The target was the ribosome maturation factor RimM from Bacteroidota, a protein that helps assemble the small ribosomal subunit. The site lay toward its C-terminal end, where strands, loops and a short helical stretch presented a mixture of nonpolar and acidic side chains.

Target sequence: MDKALCYKIGYVAKTHGLKGEVTLVITEAINLEEIKSVFIEIGNNLVPYFIEYFSDRQDKVFIKFEEVNTPEQASLLKGASIFLNKSERPKLARGEFYDDEIKGFTVTDKSAGVLGTVTEVIQAGASRLIQLDHDGKEILIPVNGPFITSINKSSKKIAVDLPEGFLEI

Starting sequence of the 67-residue helical minibinder: GRPMSPRKFEAMQRFFRRLIDDAVRNGGILSVWEVYALLYLDALLTLYRPEDAERFRAFAARYAAAQ

Computed backbone of the complex, before any changes:
């Protein structure tokens, strides 16, 4: 499966039991009851694995995959990233975005011009911050509030209007 | 946590001081932009210096009450 068509939902944390079960750490809001299979990254490939059964606890999921029937087979999955097809991702309201959608977007300030490209989106308490690198300097821009004036997913551009002194931080 | 250079911290302090000076000149009234700028500073402190974020919130509350 093409990795560009998928998004990461978590990873295999460790093996569990004697029947080939594993524990997963899920990092996205997903409903496993509606999912028949996931993609697991093996080397540079996304390989489909079908869910036989699972048990959900607070921040962990215990899962048995079809064709994974021994602890030795399960151990081959340890540390592997887990993906779903983007077509199965919940649609967001207009103007909203998933954090991984805007990575690589060009950020331009009204006064200062081109600042750089988005490298990451960071959560800091209740605030969501866009990280970019401008000539080796880390710049963090809040998603919340009036500083972002537009996001164009088609052109992969973000326009901002930052107050005086902001870029000196 | 994230490392913060002394230069970055000084720039944060200058930005915050300008914000407060503006508020004082305007009778203690913050614009919508200034409110969000304070939330941004809180987020930066939470990320880089979480101990200072609580002190910042306490300081901002005292300052607002004093008008």

All structures and outcomes described here were computed by a model, and none was measured. Each round mutated the incumbent, the best design so far, and was judged against it. Residues numbered above 120 belong to the target, and all others named belong to the binder.

## Round 1: R18G and Y40R

R18, in helix 1, grazed E164 and G165. Y40, in helix 2, lay against L140, P142 and F166 and hydrogen-bonded to the L140 backbone. Predicted binding was reduced, and the model could not place the variant reliably. A charge in a nonpolar patch or a helix-loosening glycine could have been responsible.

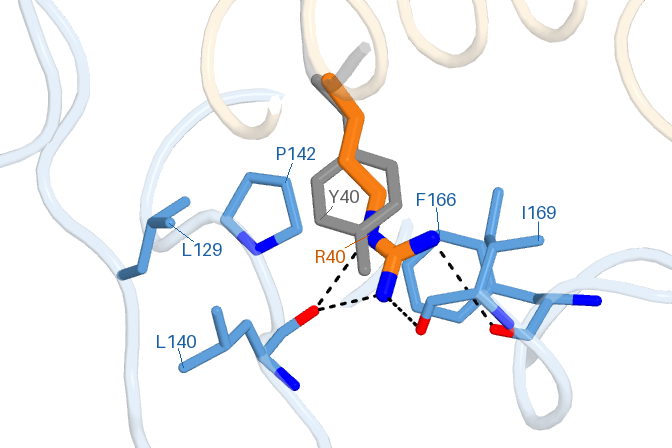
Y40R is shown near L129, L140, P142, F166 and I169, with the old side chain gray, the new one orange and target residues blue. Throughout, dashed lines are the polar contacts of just the one model drawn; the text goes by what most predictions agree on, which may be fewer bonds.

## Round 2: K8Y

K8, in helix 1, rested on I169. With tyrosine there, the design was far less likely to bind, by the model. No dependable bound arrangement emerged, perhaps because a rigid ring fitted poorly where flexible lysine had lain.

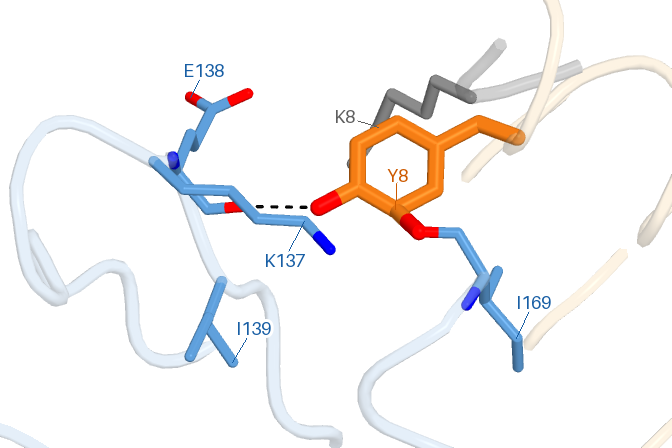
K8Y is shown with target K137, E138, I139 and I169.

## Round 3: R14K and W33Y

R14, in helix 1, brushed E168, while W33, in helix 2, covered P146, F147 and P163. Predicted binding was essentially unchanged, so the incumbent stayed. K14 made no lasting contact, but Y33 kept the same partners, suggesting that a smaller ring sufficed.

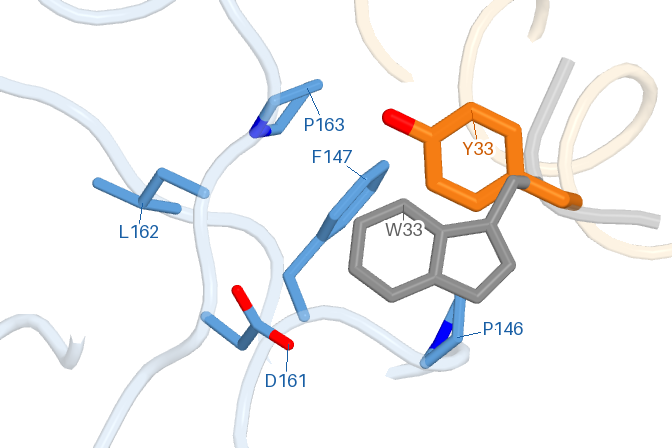
W33Y is shown with target P146, F147 and D161 to P163.

## Round 4: A11N and Y48V

A11, in helix 1, touched E168 and I169, and the loop residue Y48 hydrogen-bonded to E138. Predicted affinity rose sharply, and the variant became the incumbent. N11 hydrogen-bonded to the E168 backbone, V48 had no steady partner, and binder T46 gained a hydrogen bond to the G125 backbone. Either new bond might have helped, but neither mutation was tested alone.

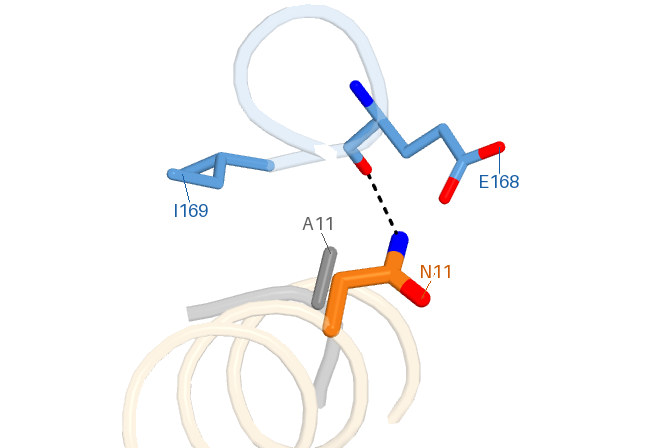
A11N is shown with target E168 and I169.

## Round 5: F59W

F59, in helix 3, had no regular contact with the target. The mutation was predicted to be harmless but was not kept. Tryptophan also stayed off the interface, which probably explained the indifference.

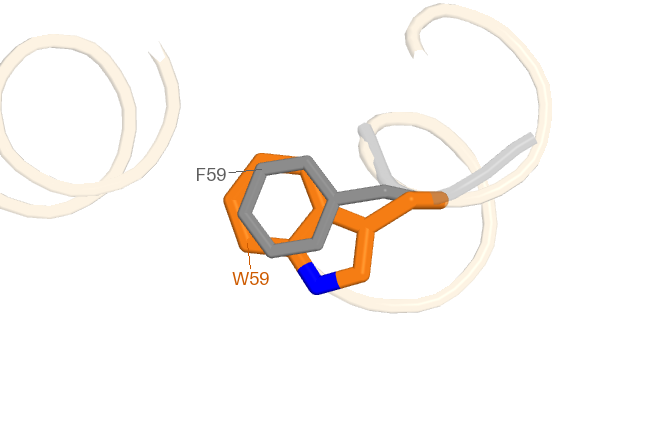
F59W is shown, with no target residue near enough to draw.

## Round 6: R2Y and F15V

R2, in the N-terminal loop, formed a salt bridge with E138, and F15, in helix 1, spanned P163, G165, F166 and I169. The variant was expected to be a weaker binder. Y2 lost the bridge, V15 no longer reached P163, and the T46 hydrogen bond disappeared. These losses apparently outweighed new packing by K8, M12 and A37.

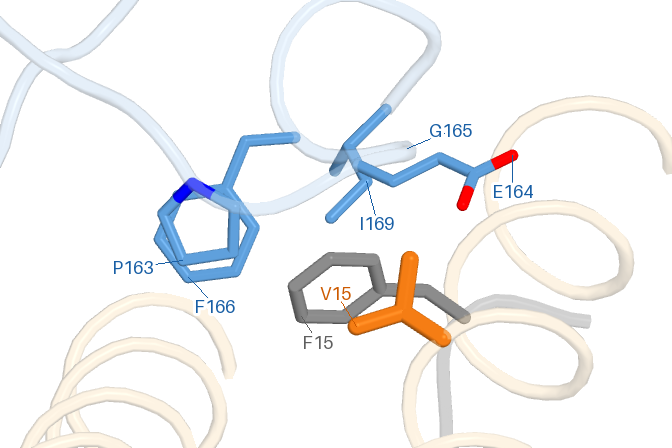
F15V is shown with target P163 to F166 and I169.

## Round 7: R18I

In the incumbent, R18 leaned on E164 and hydrogen-bonded to its backbone. Predicted affinity held about level, and arginine was retained. Isoleucine still touched E164, as F15 now did, so the hydrogen bond seemed dispensable.

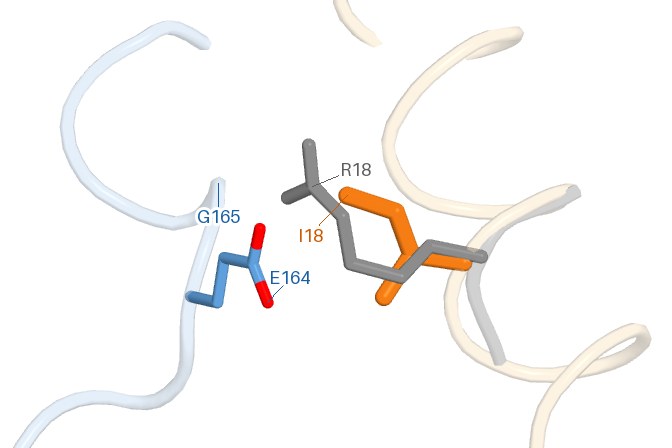
R18I is shown with target E164 and G165.

## Round 8: F15L

The F15 ring lay across P163, G165, F166 and I169. Predicted binding improved, and leucine was carried forward. L15 touched only F166 and I169, while M12 settled against I169, A37 against F166 and R2 against E138; W33 and Y40 lost some packing. The smaller nonpolar side chain may have let the helices seat more favorably.

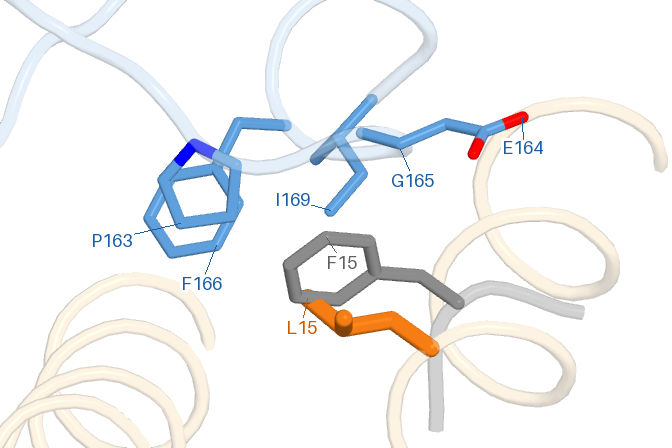
F15L is shown with target P163 to F166 and I169.

## Round 9: R18K and A37S

R18 hydrogen-bonded to the E164 backbone, and A37, in helix 2, sat against F166. The pair was predicted to be neutral and was not adopted. K18 let go of the target, S37 still met F166, and V32 and W33 gained contact with P146. Serine was presumably small enough for alanine's space.

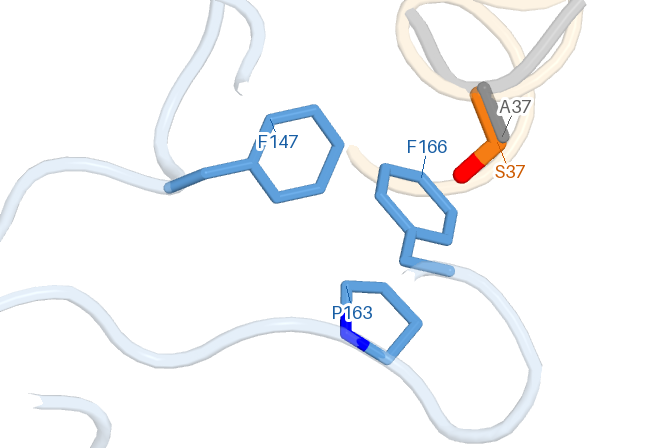
A37S is shown with target F147, P163 and F166.

## Round 10: R2T

R2 lay along E138 and paired with its charge. Predicted affinity fell with threonine. The short, neutral side chain made no steady contact, and although L44 gained I169, the result suggested that the salt bridge mattered, consistent with round 6.

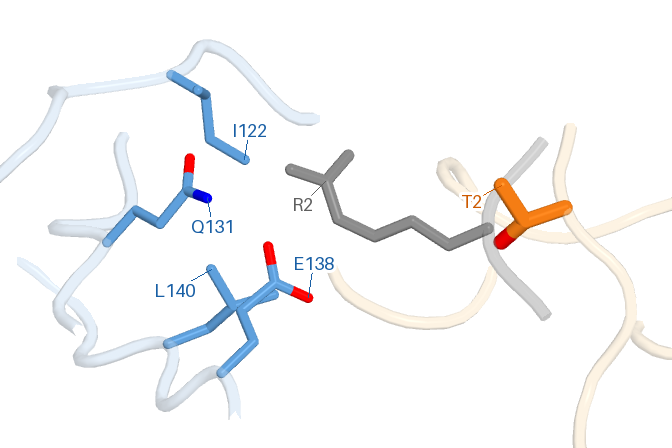
R2T is shown with target I122, Q131, E138 and L140.

## Round 11: M12E and L47Y

M12, in helix 1, contacted I169, and L47, in helix 2, contacted A124. Together the mutations were predicted to be very harmful. The model found no convincing complex. Glutamate may have been costly beside nonpolar I169, or tyrosine too bulky beside A124.

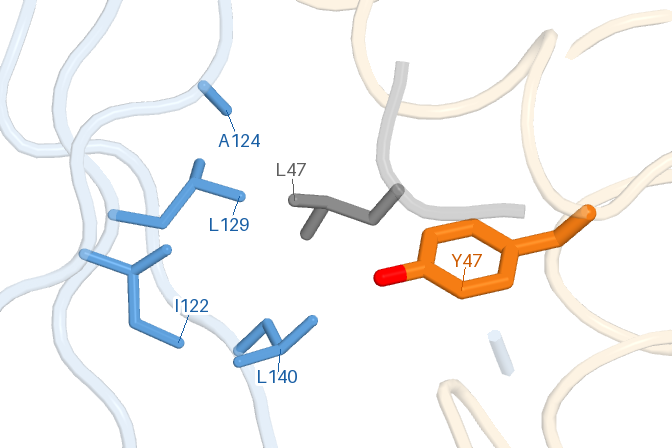
L47Y is shown laid onto the earlier design's pose, with target I122, A124, L129 and L140.

## Round 12: N11A and V32E

N11 touched E168 and I169 and hydrogen-bonded to the E168 backbone, whereas V32, in helix 2, had no steady partner. By the model, this variant was more likely to bind, and it became the incumbent. The restored A11 touched both residues without the hydrogen bond, E32 made no lasting contact, and L44 gained I169. The contacts did not clearly explain the improvement, but the N11 bond from round 4 was evidently not required.

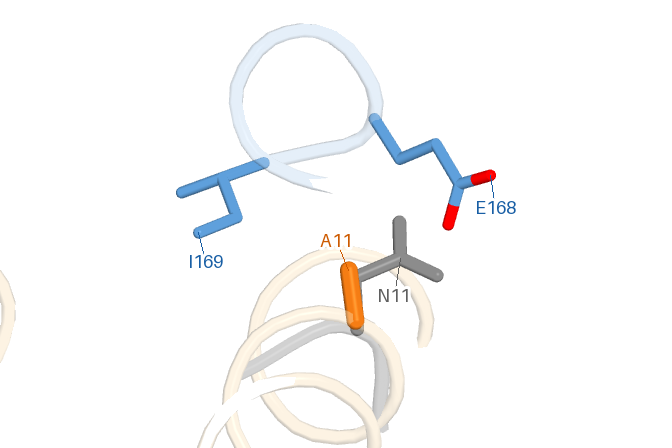
N11A is shown with target E168 and I169.

## Round 13: L41F

L41, in helix 2, only skimmed I169. Phenylalanine reduced predicted binding. It too merely skimmed I169, while L44 lost its packing against I169 and R2 its packing against E138. The larger ring may have displaced its neighbors.

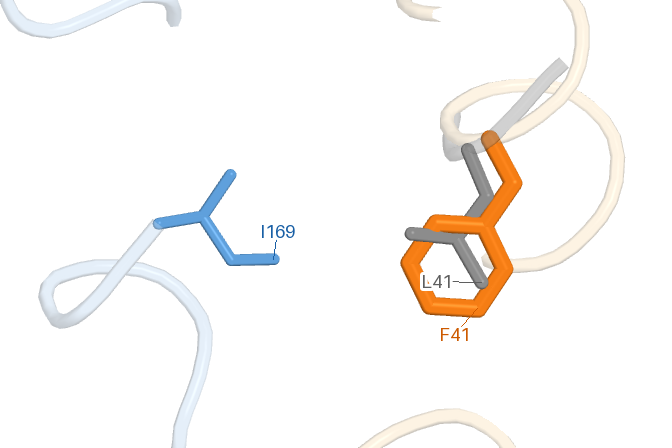
L41F is shown with target I169.

## Round 14: R18K and W33R

R18 held E164 through packing, a salt bridge and a backbone hydrogen bond, and W33 lay on F147 and P163. Predicted binding hardly moved, and the incumbent stood. K18 lost E164, while R33 kept F147 and engaged both the charge and the backbone of D161. Those polar bonds may have compensated for the missing ring.

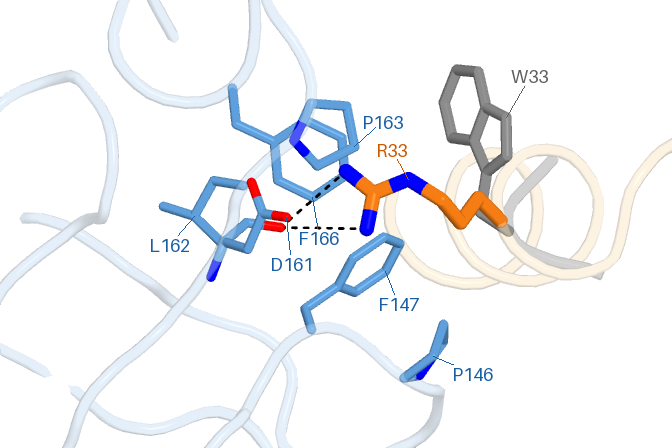
W33R is shown with target P146, F147, D161 to P163 and F166.

## Round 15: L15F and A37T

L15 and A37 both pressed on F166. Predicted affinity fell steeply. F15 recovered its former broad contacts, but T37 left F166 and only grazed F147, and A43 lost L129. Round 8 had already favored leucine, and branched threonine may have added to crowding around F166.

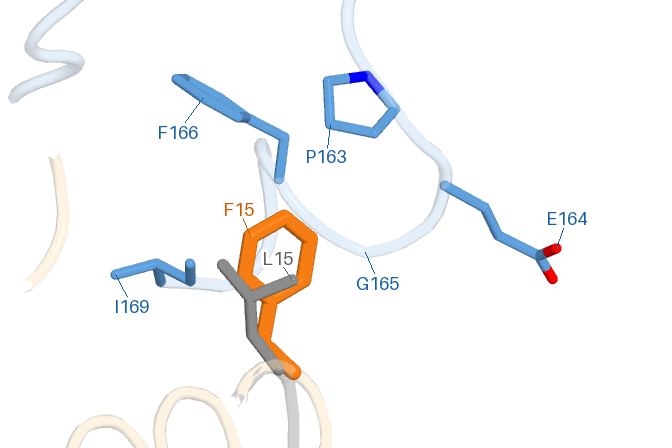
L15F is shown with target P163 to F166 and I169.

## Round 16: R17K and L44I

R17, in helix 1, had no steady target contact, while L44, in helix 2, bridged L140 and I169. The variant was expected to bind about as well and was not kept. K17 stayed free and I44 only brushed L129 and I169, but L15 gained I169, possibly offsetting the loss.

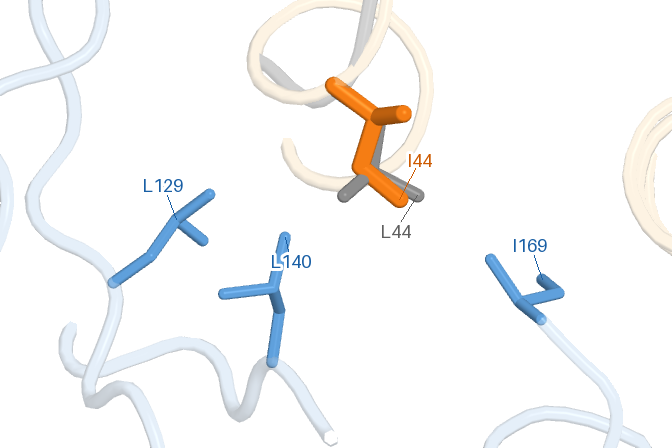
L44I is shown with target L129, L140 and I169.

## Round 17: R18A and Y40W

R18 engaged E164, and Y40 nestled among L129, P142 and F166 while hydrogen-bonding to the L140 backbone. The result was expected to be a much weaker binder. A18 lost E164. W40 kept the hydrogen bond but traded L129 for I169, while L15 and A37 lost F166 and L44 lost I169. Since position 18 had tolerated isoleucine and lysine, crowding by tryptophan seemed the likelier cause, although a cost from alanine could not be excluded.

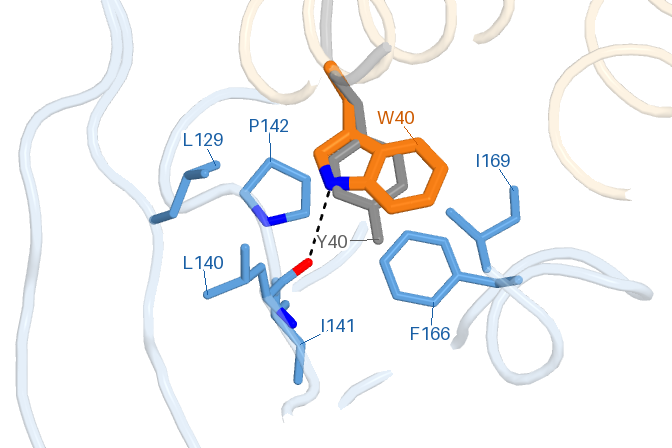
Y40W is shown with target L129, L140 to P142, F166 and I169.

## The final design and its interface

The best design came from round 12 and differed from the start by F15L, V32E and Y48V. Its predicted binding was greatly improved, and its interface was modelled with confidence.

Final sequence: GRPMSPRKFEAMQRLFRRLIDDAVRNGGILSEWEVYALLYLDALLTLVRPEDAERFRAFAARYAAAQ

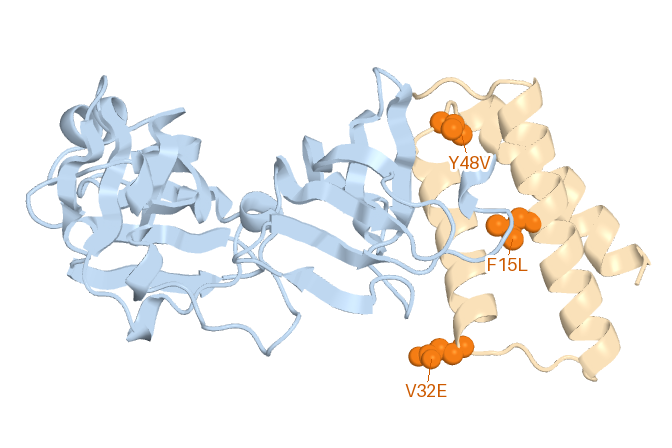
The final complex is shown with the target pale blue, the binder pale orange and the side chains changed by F15L, V32E and Y48V as orange spheres.

The predictions favored a closely fitted, mostly nonpolar face on two helices. In helix 1, K8, A11 and M12 covered I169, and L15 met F166. In helix 2, Y36 lay along N144 to F147, A37 met F166, and Y40 combined ring packing with a backbone hydrogen bond. A43, L44 and L47 covered the target's strands. Y36 and A43 were never varied, so their importance rested on contacts alone.

For this target, the model preferred leucine over phenylalanine at binder position 15 and arginine at 2 to pair with E138. Paired mutations pointed less firmly to tyrosine at 40, a small residue at 37, and methionine and leucine at 12 and 47. Position 18 accepted arginine, lysine or isoleucine, and position 33 accepted an aromatic ring or an arginine reaching D161. The predictions argued against aromatic bulk at 8 and 41 and, more tentatively, against charge at 12 or 40 and larger side chains at 40 or 47.